Mutations in an antibody Fv against a DUF6883 domain-containing protein

Target, a DUF6883 domain-containing protein (possibly a single domain of it): MKIPNNNLSFVADNKITEYLLSDIHEIGKHKADFFKRFGFDLSDVETFKYSLIQHSIDRDIEETKDSDFGIKYELKCEIKTPDDRNPCIVTVWIVENGQEEPKLVTAYPAK

Starting Fv, with its heavy (H:) and light (L:) chains each numbered sequentially: VH: QVQLVQSGAEVKKPGASVKVSCKAFGYTFTDYAIHWVRQAPGQGLEWVGWINPKAGATNYAQKFQGRVTMTRDTSISTAYMELSRLRSDDTAVYYCARWDYREGALDIWGQGTMVTVSS VL: DIQMTQSPSSVSASVGDRVTIACRASESVAYFLNWYQQRPGKAPQLLIYAADDLESGVPSRFSGSGSGTDFTLTINSLQPEDFATYYCQQTYEDPLTFGGGTKLEIK

Co-folded model of the target and the binder:
């Protein structure tokens, strides 16, 4: 099963620049170090955004969780990377109450 | 060889401020965040915040926002935590700890600094 | 904020026993869960990071398991130096909250 409305998947630029590829955010640095090793870079935010959105289209729901603010979906595994190694990751998306589009919450390497 | 050494115990009155230091040895200070964690007597651990020593960026737990300031002096490999408008429930041991972002964990801890707030 | 709940709050055990300590998160923290040991009067020490990875120098009798919301620290063949308080910590999102602790006492 795919997440609903994944043709509307949305990734905020600041999620990438301030967290997922940030050298400054101390908690996000681990995730940033991982993604940079596979060829993602702050000089081309659009490539990372595209790969995250494509992950939401291509991957099946691994887990669904209700929350007070909407429904969260966890998707696994392979993400297309610039270096074609395509590692296994988890992306987490929320469809907020009263909204249609999935918004990226976070992404991190799968164990 | 890798260690964090903190300043000595402090006794303060309510309303005062305290500034605790944390000096790093045996590693490149600017490569690792410093987190501050406190422990009231007989109680558990409470996260206060972190500082990125290279950029000076900080993030604080909401309950300390407006009362805590974390700074550093990279020339002497030292981080600081200042807590203002002290109250009796700020009495605790204050730890600094090194964040290893590759592990995602606090791998080296200072010895702790007791701060006692009493009238 | 993500609340971390540890159980039991204390446990009495004998040298050689197998002890398990539970940690539950109020929402998923994936594998971003650490365990620390604090001996009386000492600073905490890292035991386990990323749910199940042993820190260098930690004896193999310690192990971690779990993901998402439910995590376990296991100590096999308890030793005298293991009588301490144990804390879990989530590192999924700020603030990096700790569990309330589990005190392991000698029987």
């Amino acid at each position: 099963m795919k997440i609903p409305n994944n043709n509307l998947s949305f990734v905020a630029d600041n999620k990438i620049t301030e967290y997922l590829l940030s050298d400054i955010h101390e908690i996000g640095k681990h995730k940033a170090d991982f993604f940079k090793r596979f060829g993602f870079d702050l000089s081309d935010v659009e490539t990372f955004k595209y790969s995250l959105i494509q992950h939401s289209i291509d991957r099946d729901i691994e887990e669904t969780k209700d929350s007070d603010f909407g429904i969260k979906y966890e998707l696994k595994c392979e993400i297309k990377t610039p270096d074609d190694r395509n590692p296994c990751i988890v992306t987490v998306w929320i469809v907020e109450n009263g909204q249609e589009e999935p918004k990226l919450v976070t992404a991190y390497p799968a164990k | 060889q890798v260690q964090l050494v903190q300043s000595g115990a402090e006794v303060k009155k309510p309303g005062a401020s305290v500034k605790v230091s944390c000096k790093a040895f045996g590693y490149t200070f600017t490569d690792y965040a410093i987190h501050w964690v406190r422990q009231a007597p007989g109680q558990g651990l409470e996260w206060v915040g972190w500082i990125n020593p290279k950029a000076g960026a900080t993030n604080y737990a909401q309950k300390f926002q407006g009362r805590v300031t974390m700074t550093r002096d990279t020339s002497i490999s030292t981080a600081y935590m200042e807590l203002s408008r002290l109250r009796s429930d700020d009495t605790a041991v204050y730890y600094c700890a090194r964040w290893d972002y590759r592990e995602g964990a606090l791998d080296i801890w200072g010895q702790g600094t007791m701060v006692t707030v009493s009238s | 904020d993500i609340q971390m709940t540890q159980s039991p709050s204390s446990v009495s055990a004998s040298v050689g026993d197998r002890v398990t300590i539970a940690c539950r998160a109020s929402e998923s923290v994936a594998y971003f869960l650490n365990w620390y040991q604090q001996r009386p009067g000492k600073a905490p020490q890292l035991l386990i990071y990323a749910a199940d990875d042993l820190e260098s120098g930690v004896p193999s009798r310690f192990s971690g398991s779990g993901s998402g919301t439910d995590f376990t620290l296991t100590i096999n063949s308890l030793q005298p130096e293991d009588f301490a308080t144990y804390y879990c910590q989530q590192t999924y999102e700020d603030p990096l909250t700790f569990g309330g602790g589990t005190k392991l006492e000698i029987k």

All structures and binding outcomes here are computational estimates, and none has been measured.

1. What happens when H:Tyr101Ser is made in CDR-H3 of the starting design, the first reference? Prediction: computed binding goes down. The tyrosine lies against target Lys29 and Asp33, while its backbone hydrogen-bonds to target His30, all in a helix. With serine, the complex cannot be modelled reliably. Serine has the same backbone groups, so the likely cause is the missing ring, which covers the helix surface. The starting design remains the reference.

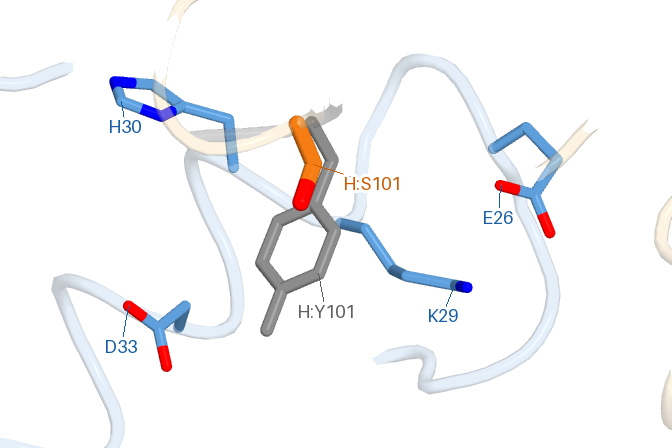
H:Tyr101Ser is laid onto the earlier design's pose near target Glu26, Lys29, His30 and Asp33, with the old side chain gray, the new one orange and target residues blue. Each close-up shows one of several predicted models, with close polar atoms joined by dashes; the discussion ignores those that don't recur across predictions.

2. How does H:Trp50Arg, in CDR-H2, compare with the reference? Prediction: it ranks lower. The tryptophan rests against Glu26 in a target loop. Arginine could in principle pair with that acid, but the variant has no dependable binding pose. A broad, rigid ring probably suits this loop better than a flexible, charged chain, and the tryptophan stays.

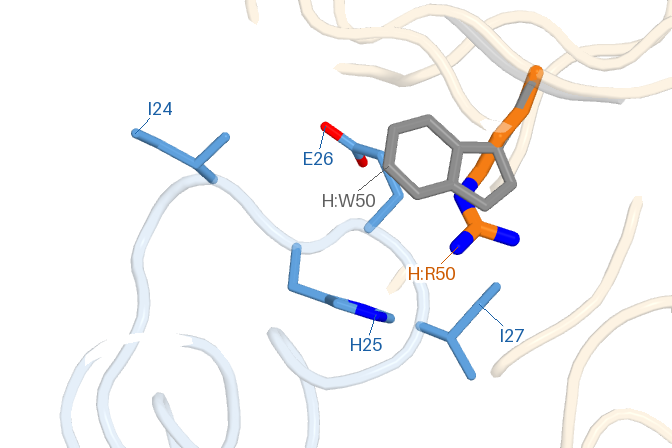
H:Trp50Arg is overlaid on the earlier design's pose beside target Ile24, His25, Glu26 and Ile27.

3. What does L:Asp94Glu do in CDR-L3? Prediction: computed binding goes up sharply. The aspartate only grazes target His25 and Ile27, whereas glutamate packs against Ile27. The charge is the same, which suggests that the extra methylene supplies useful reach toward this hydrophobic side chain. Contacts also appear elsewhere and may contribute: H:Ala55 meets target Ile24, and H:Tyr101 packs against target His30. This variant becomes the reference.

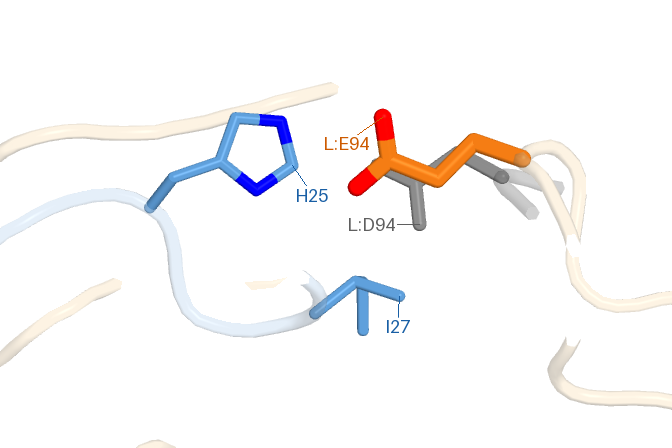
L:Asp94Glu is shown with target His25 and Ile27.

4. Where does H:Ala105Arg, in CDR-H3, rank? Prediction: about level with the reference. Neither alanine nor arginine keeps a consistent contact with the target, which probably explains why added size and charge matter so little. A residue can belong to a CDR without being part of the interface. The mutation is not kept.

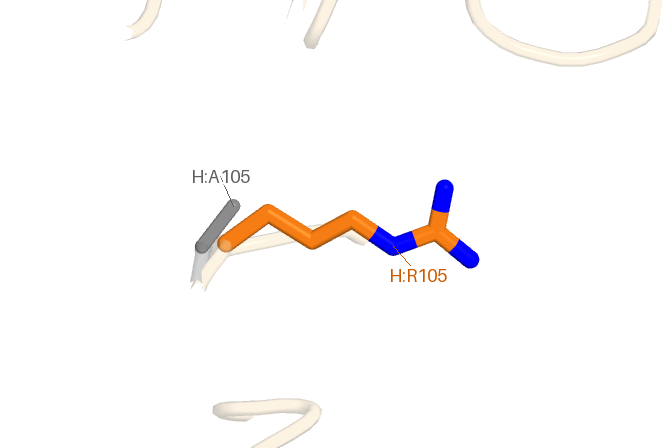
H:Ala105Arg is shown with no target residue near enough to draw.

5. What follows from L:Tyr92Lys in CDR-L3? Prediction: a large loss in computed binding. The tyrosine sits against Thr106 on a target strand, and the lysine variant cannot be placed on the target with confidence. A flat ring can cover a threonine's small, partly nonpolar surface, while lysine is narrow and ends in a charge that is costly to bury. Either difference could account for the result. The reference keeps its tyrosine.

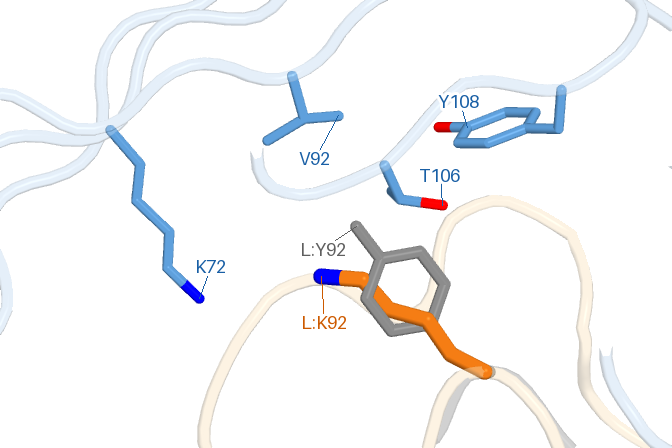
L:Tyr92Lys appears with target Lys72, Val92, Thr106 and Tyr108.

6. How does H:Trp50Asn fare in CDR-H2? Prediction: it is a far poorer predicted binder. In the current reference, the tryptophan spans target His25, Glu26 and Ile27. With asparagine, the arrangement of the complex is uncertain. Both a long cation and a short amide rank below tryptophan here, suggesting that the loop needs the wide face of the indole. The mutation is dropped.

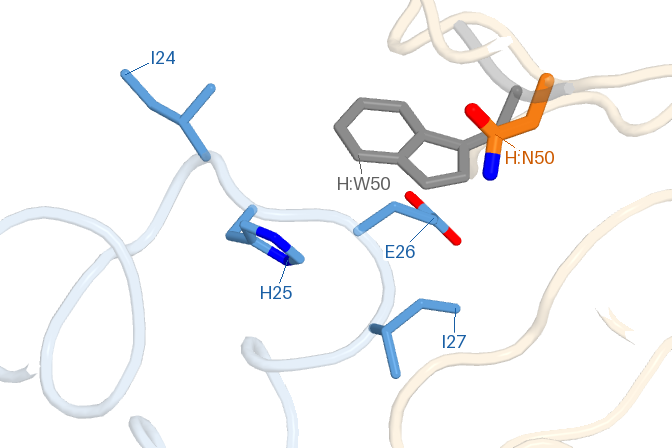
H:Trp50Asn is drawn beside target Ile24, His25, Glu26 and Ile27.

7. What is the effect of H:Trp99Tyr in CDR-H3? Prediction: computed binding is reduced. Tryptophan packs against target Ile27 and hydrogen-bonds to the backbone of target Glu26. Tyrosine preserves the packing but loses the hydrogen bond. Its hydroxyl can also donate, but presumably sits in a less suitable place than the indole NH, so even an exchange between aromatic residues can have a cost. The reference stands.

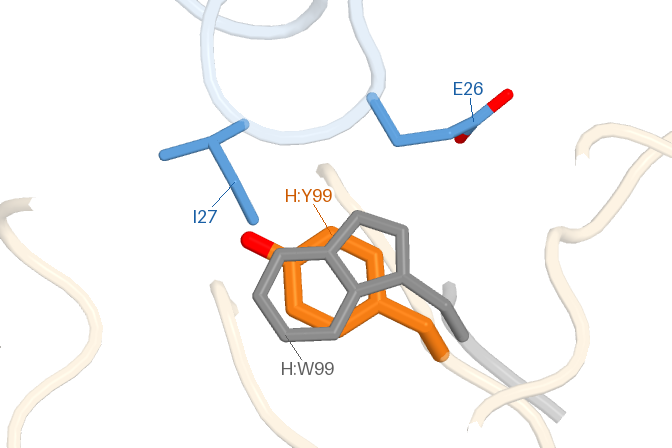
H:Trp99Tyr is shown next to target Glu26 and Ile27.

8. How does the design respond to L:Asp52Asn in CDR-L2? Prediction: computed binding is essentially unchanged. The aspartate forms a salt bridge with target Lys111, and the similarly sized asparagine makes a hydrogen bond to the same residue. A neutral polar partner seems sufficient, perhaps because neighbouring L:Asp53 still offers a negative charge. The reference retains L:Asp52.

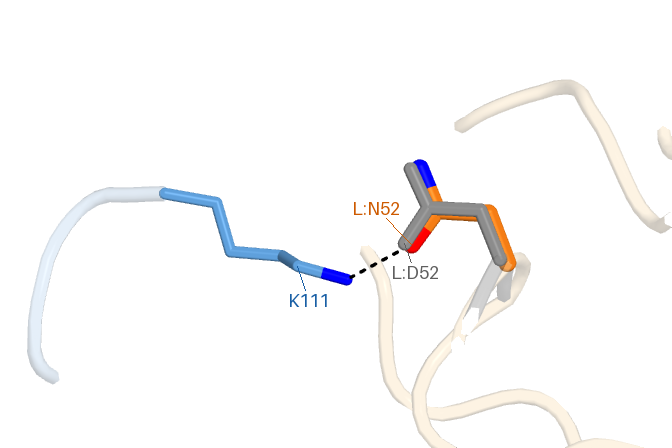
L:Asp52Asn appears beside target Lys111.

9. What does H:Ala55Asn do in CDR-H2? Prediction: the variant ranks far lower. The alanine's methyl group touches target Ile24, a simple match of nonpolar surfaces. No trustworthy pose emerges with asparagine, so its contacts are unknown, but a larger, polar side chain may crowd the isoleucine while offering it little. Alanine stays.

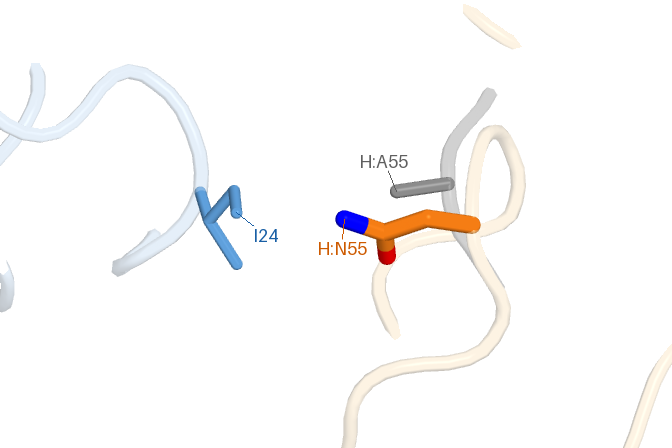
H:Ala55Asn is drawn with target Ile24.

10. What happens with L:Ala50Phe in CDR-L2? Prediction: it is a much better predicted binder. The alanine contacts the target through a backbone hydrogen bond to Lys111. Phenylalanine keeps that bond and adds packing against target His30, so its ring plausibly fills space that a methyl group leaves open beside the helix. L:Phe32 also regains a contact with target Lys31 seen in the starting design. This variant, carrying both L:Asp94Glu and L:Ala50Phe, becomes the reference.

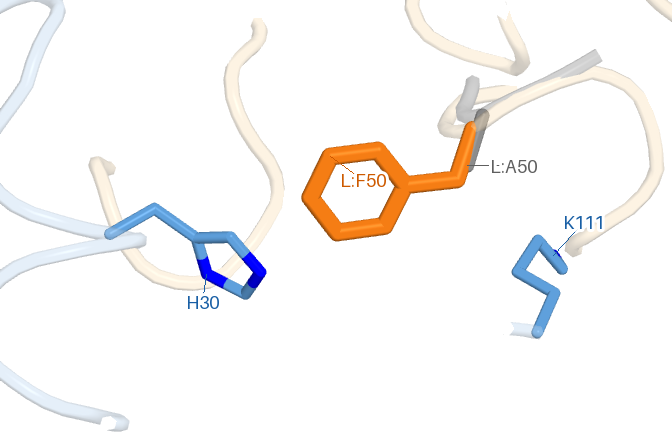
L:Ala50Phe is shown with target His30 and Lys111.

11. How does H:Tyr101Thr, in CDR-H3, compare with this reference? Prediction: computed binding goes down steeply. The tyrosine still lies against target Lys29 and Asp33, while the threonine variant gives no convincing model of the complex. Serine and threonine both have a hydroxyl, yet neither substitutes for tyrosine. That points to the reach and surface of the ring as the useful features. The mutation is set aside.

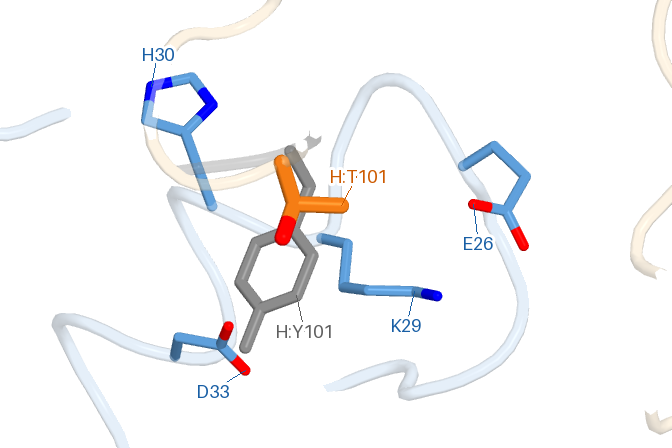
H:Tyr101Thr appears with target Glu26, Lys29, His30 and Asp33.

12. What is the result of L:Phe32Val in CDR-L1? Prediction: a large predicted loss. The phenylalanine touches both Lys31 in the target's helix and Tyr108 on its strand. With valine, the binding mode is unresolved. Valine is also hydrophobic, but is probably too short to bridge these parts of the target, so nonpolar character alone seems insufficient. Phenylalanine is retained.

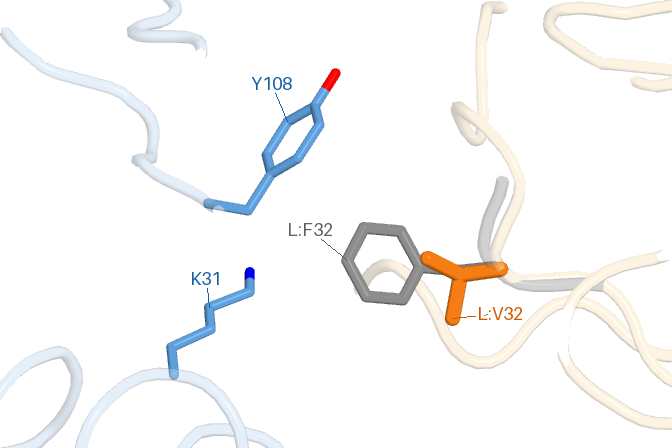
L:Phe32Val is drawn near target Lys31 and Tyr108.

13. Where does L:Ser28Thr, in CDR-L1, rank? Prediction: about the same as the reference. Serine only brushes target Lys65 and Glu74, and threonine makes a similarly faint contact with Glu74. The position appears to lie at the rim of the interface, where an added methyl has little to gain or disturb. The reference does not change.

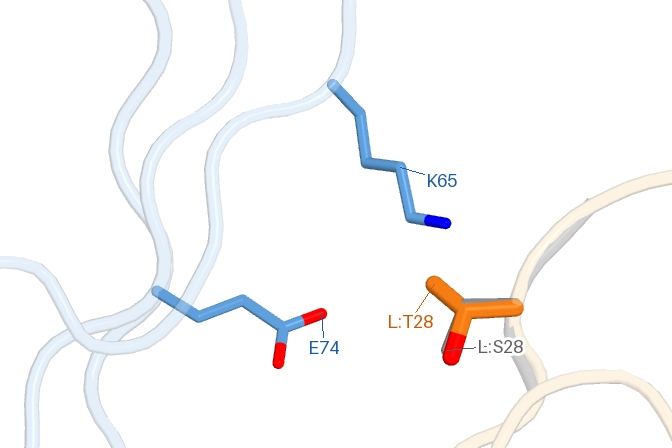
L:Ser28Thr is shown alongside target Lys65 and Glu74.

14. How does H:Ala33His fare in CDR-H1? Prediction: computed binding is greatly reduced. The alanine fits against target Glu26, which H:Trp50, H:Asn52 and H:Trp99 also contact. Histidine can hydrogen-bond to a glutamate, but this variant cannot be positioned reliably. The likeliest reading is that such a closely surrounded site has no room for an imidazole ring. The reference keeps alanine.

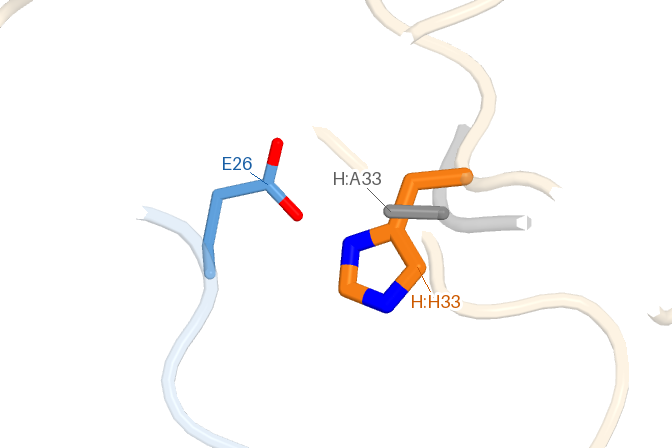
H:Ala33His appears next to target Glu26.

15. What follows from L:Leu96Asp in CDR-L3? Prediction: the variant ranks far lower. Leucine makes a hydrophobic contact with target Ile27, and the aspartate variant has no well-defined pose. The mutation probably removes useful packing and also puts a carboxylate in nonpolar surroundings. L:Glu94 touches the same isoleucine, so whether an acid suits this region evidently depends on its position and reach. Leucine stays.

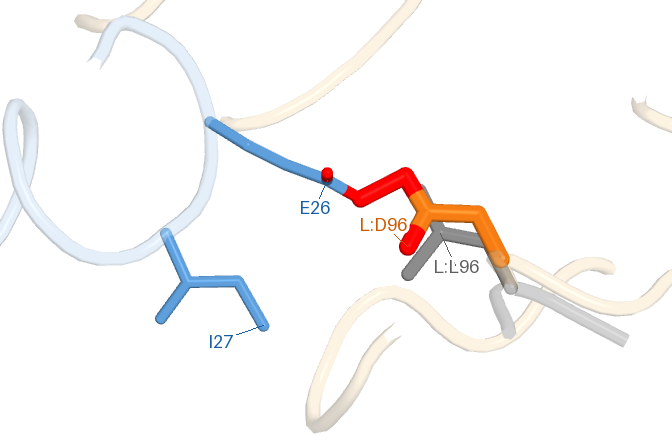
L:Leu96Asp is drawn with target Glu26 and Ile27.

The best design overall is variant 10, which combines L:Asp94Glu and L:Ala50Phe with an unchanged heavy chain. It ranks far above the starting design in predicted binding, and its interface is modelled with confidence.

Final design: VH: QVQLVQSGAEVKKPGASVKVSCKAFGYTFTDYAIHWVRQAPGQGLEWVGWINPKAGATNYAQKFQGRVTMTRDTSISTAYMELSRLRSDDTAVYYCARWDYREGALDIWGQGTMVTVSS VL: DIQMTQSPSSVSASVGDRVTIACRASESVAYFLNWYQQRPGKAPQLLIYFADDLESGVPSRFSGSGSGTDFTLTINSLQPEDFATYYCQQTYEEPLTFGGGTKLEIK

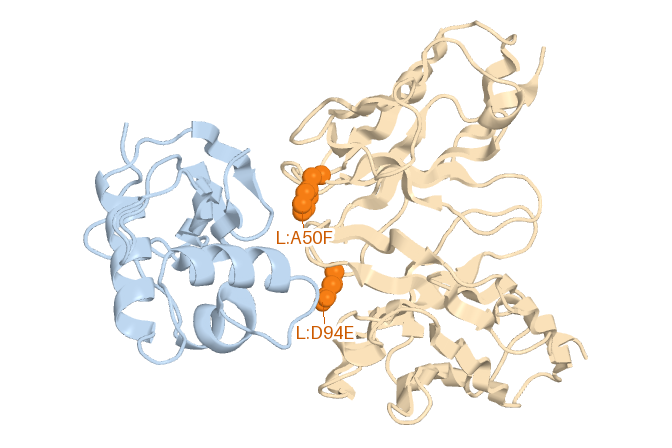
The whole final complex is shown with the target pale blue, the binder pale orange and the side chains from L:Ala50Phe and L:Asp94Glu as orange spheres.

Around the target loop from Ile24 to Ile27, the predictions favor a close fit of large and small side chains. They prefer tryptophan at H:50 for its broad face and at H:99 for packing combined with a hydrogen bond, with alanine at H:33 and H:55. H:Asn52 hydrogen-bonds to this loop, although no variant tests it. Against target Ile27, they favor hydrophobic leucine at L:96 and the longer glutamate over aspartate at L:94.

Along the target's helix and strands, the predictions favor aromatic rings: H:Tyr101 on target Lys29 and Asp33, L:Phe50 on target His30, L:Phe32 on target Lys31 and Tyr108, and L:Tyr92 on target Thr106. The untested L:Ala30 and L:Tyr31 also cover target Tyr108. Target Lys111 pairs with L:Asp52 and L:Asp53, though an amide serves about equally well at L:52.

The mutations tried at H:105 and L:28 make little computed difference. The predictions argue against replacing the contacting aromatics with smaller or charged residues, putting larger polar groups at H:33 or H:55, and placing an acid at L:96.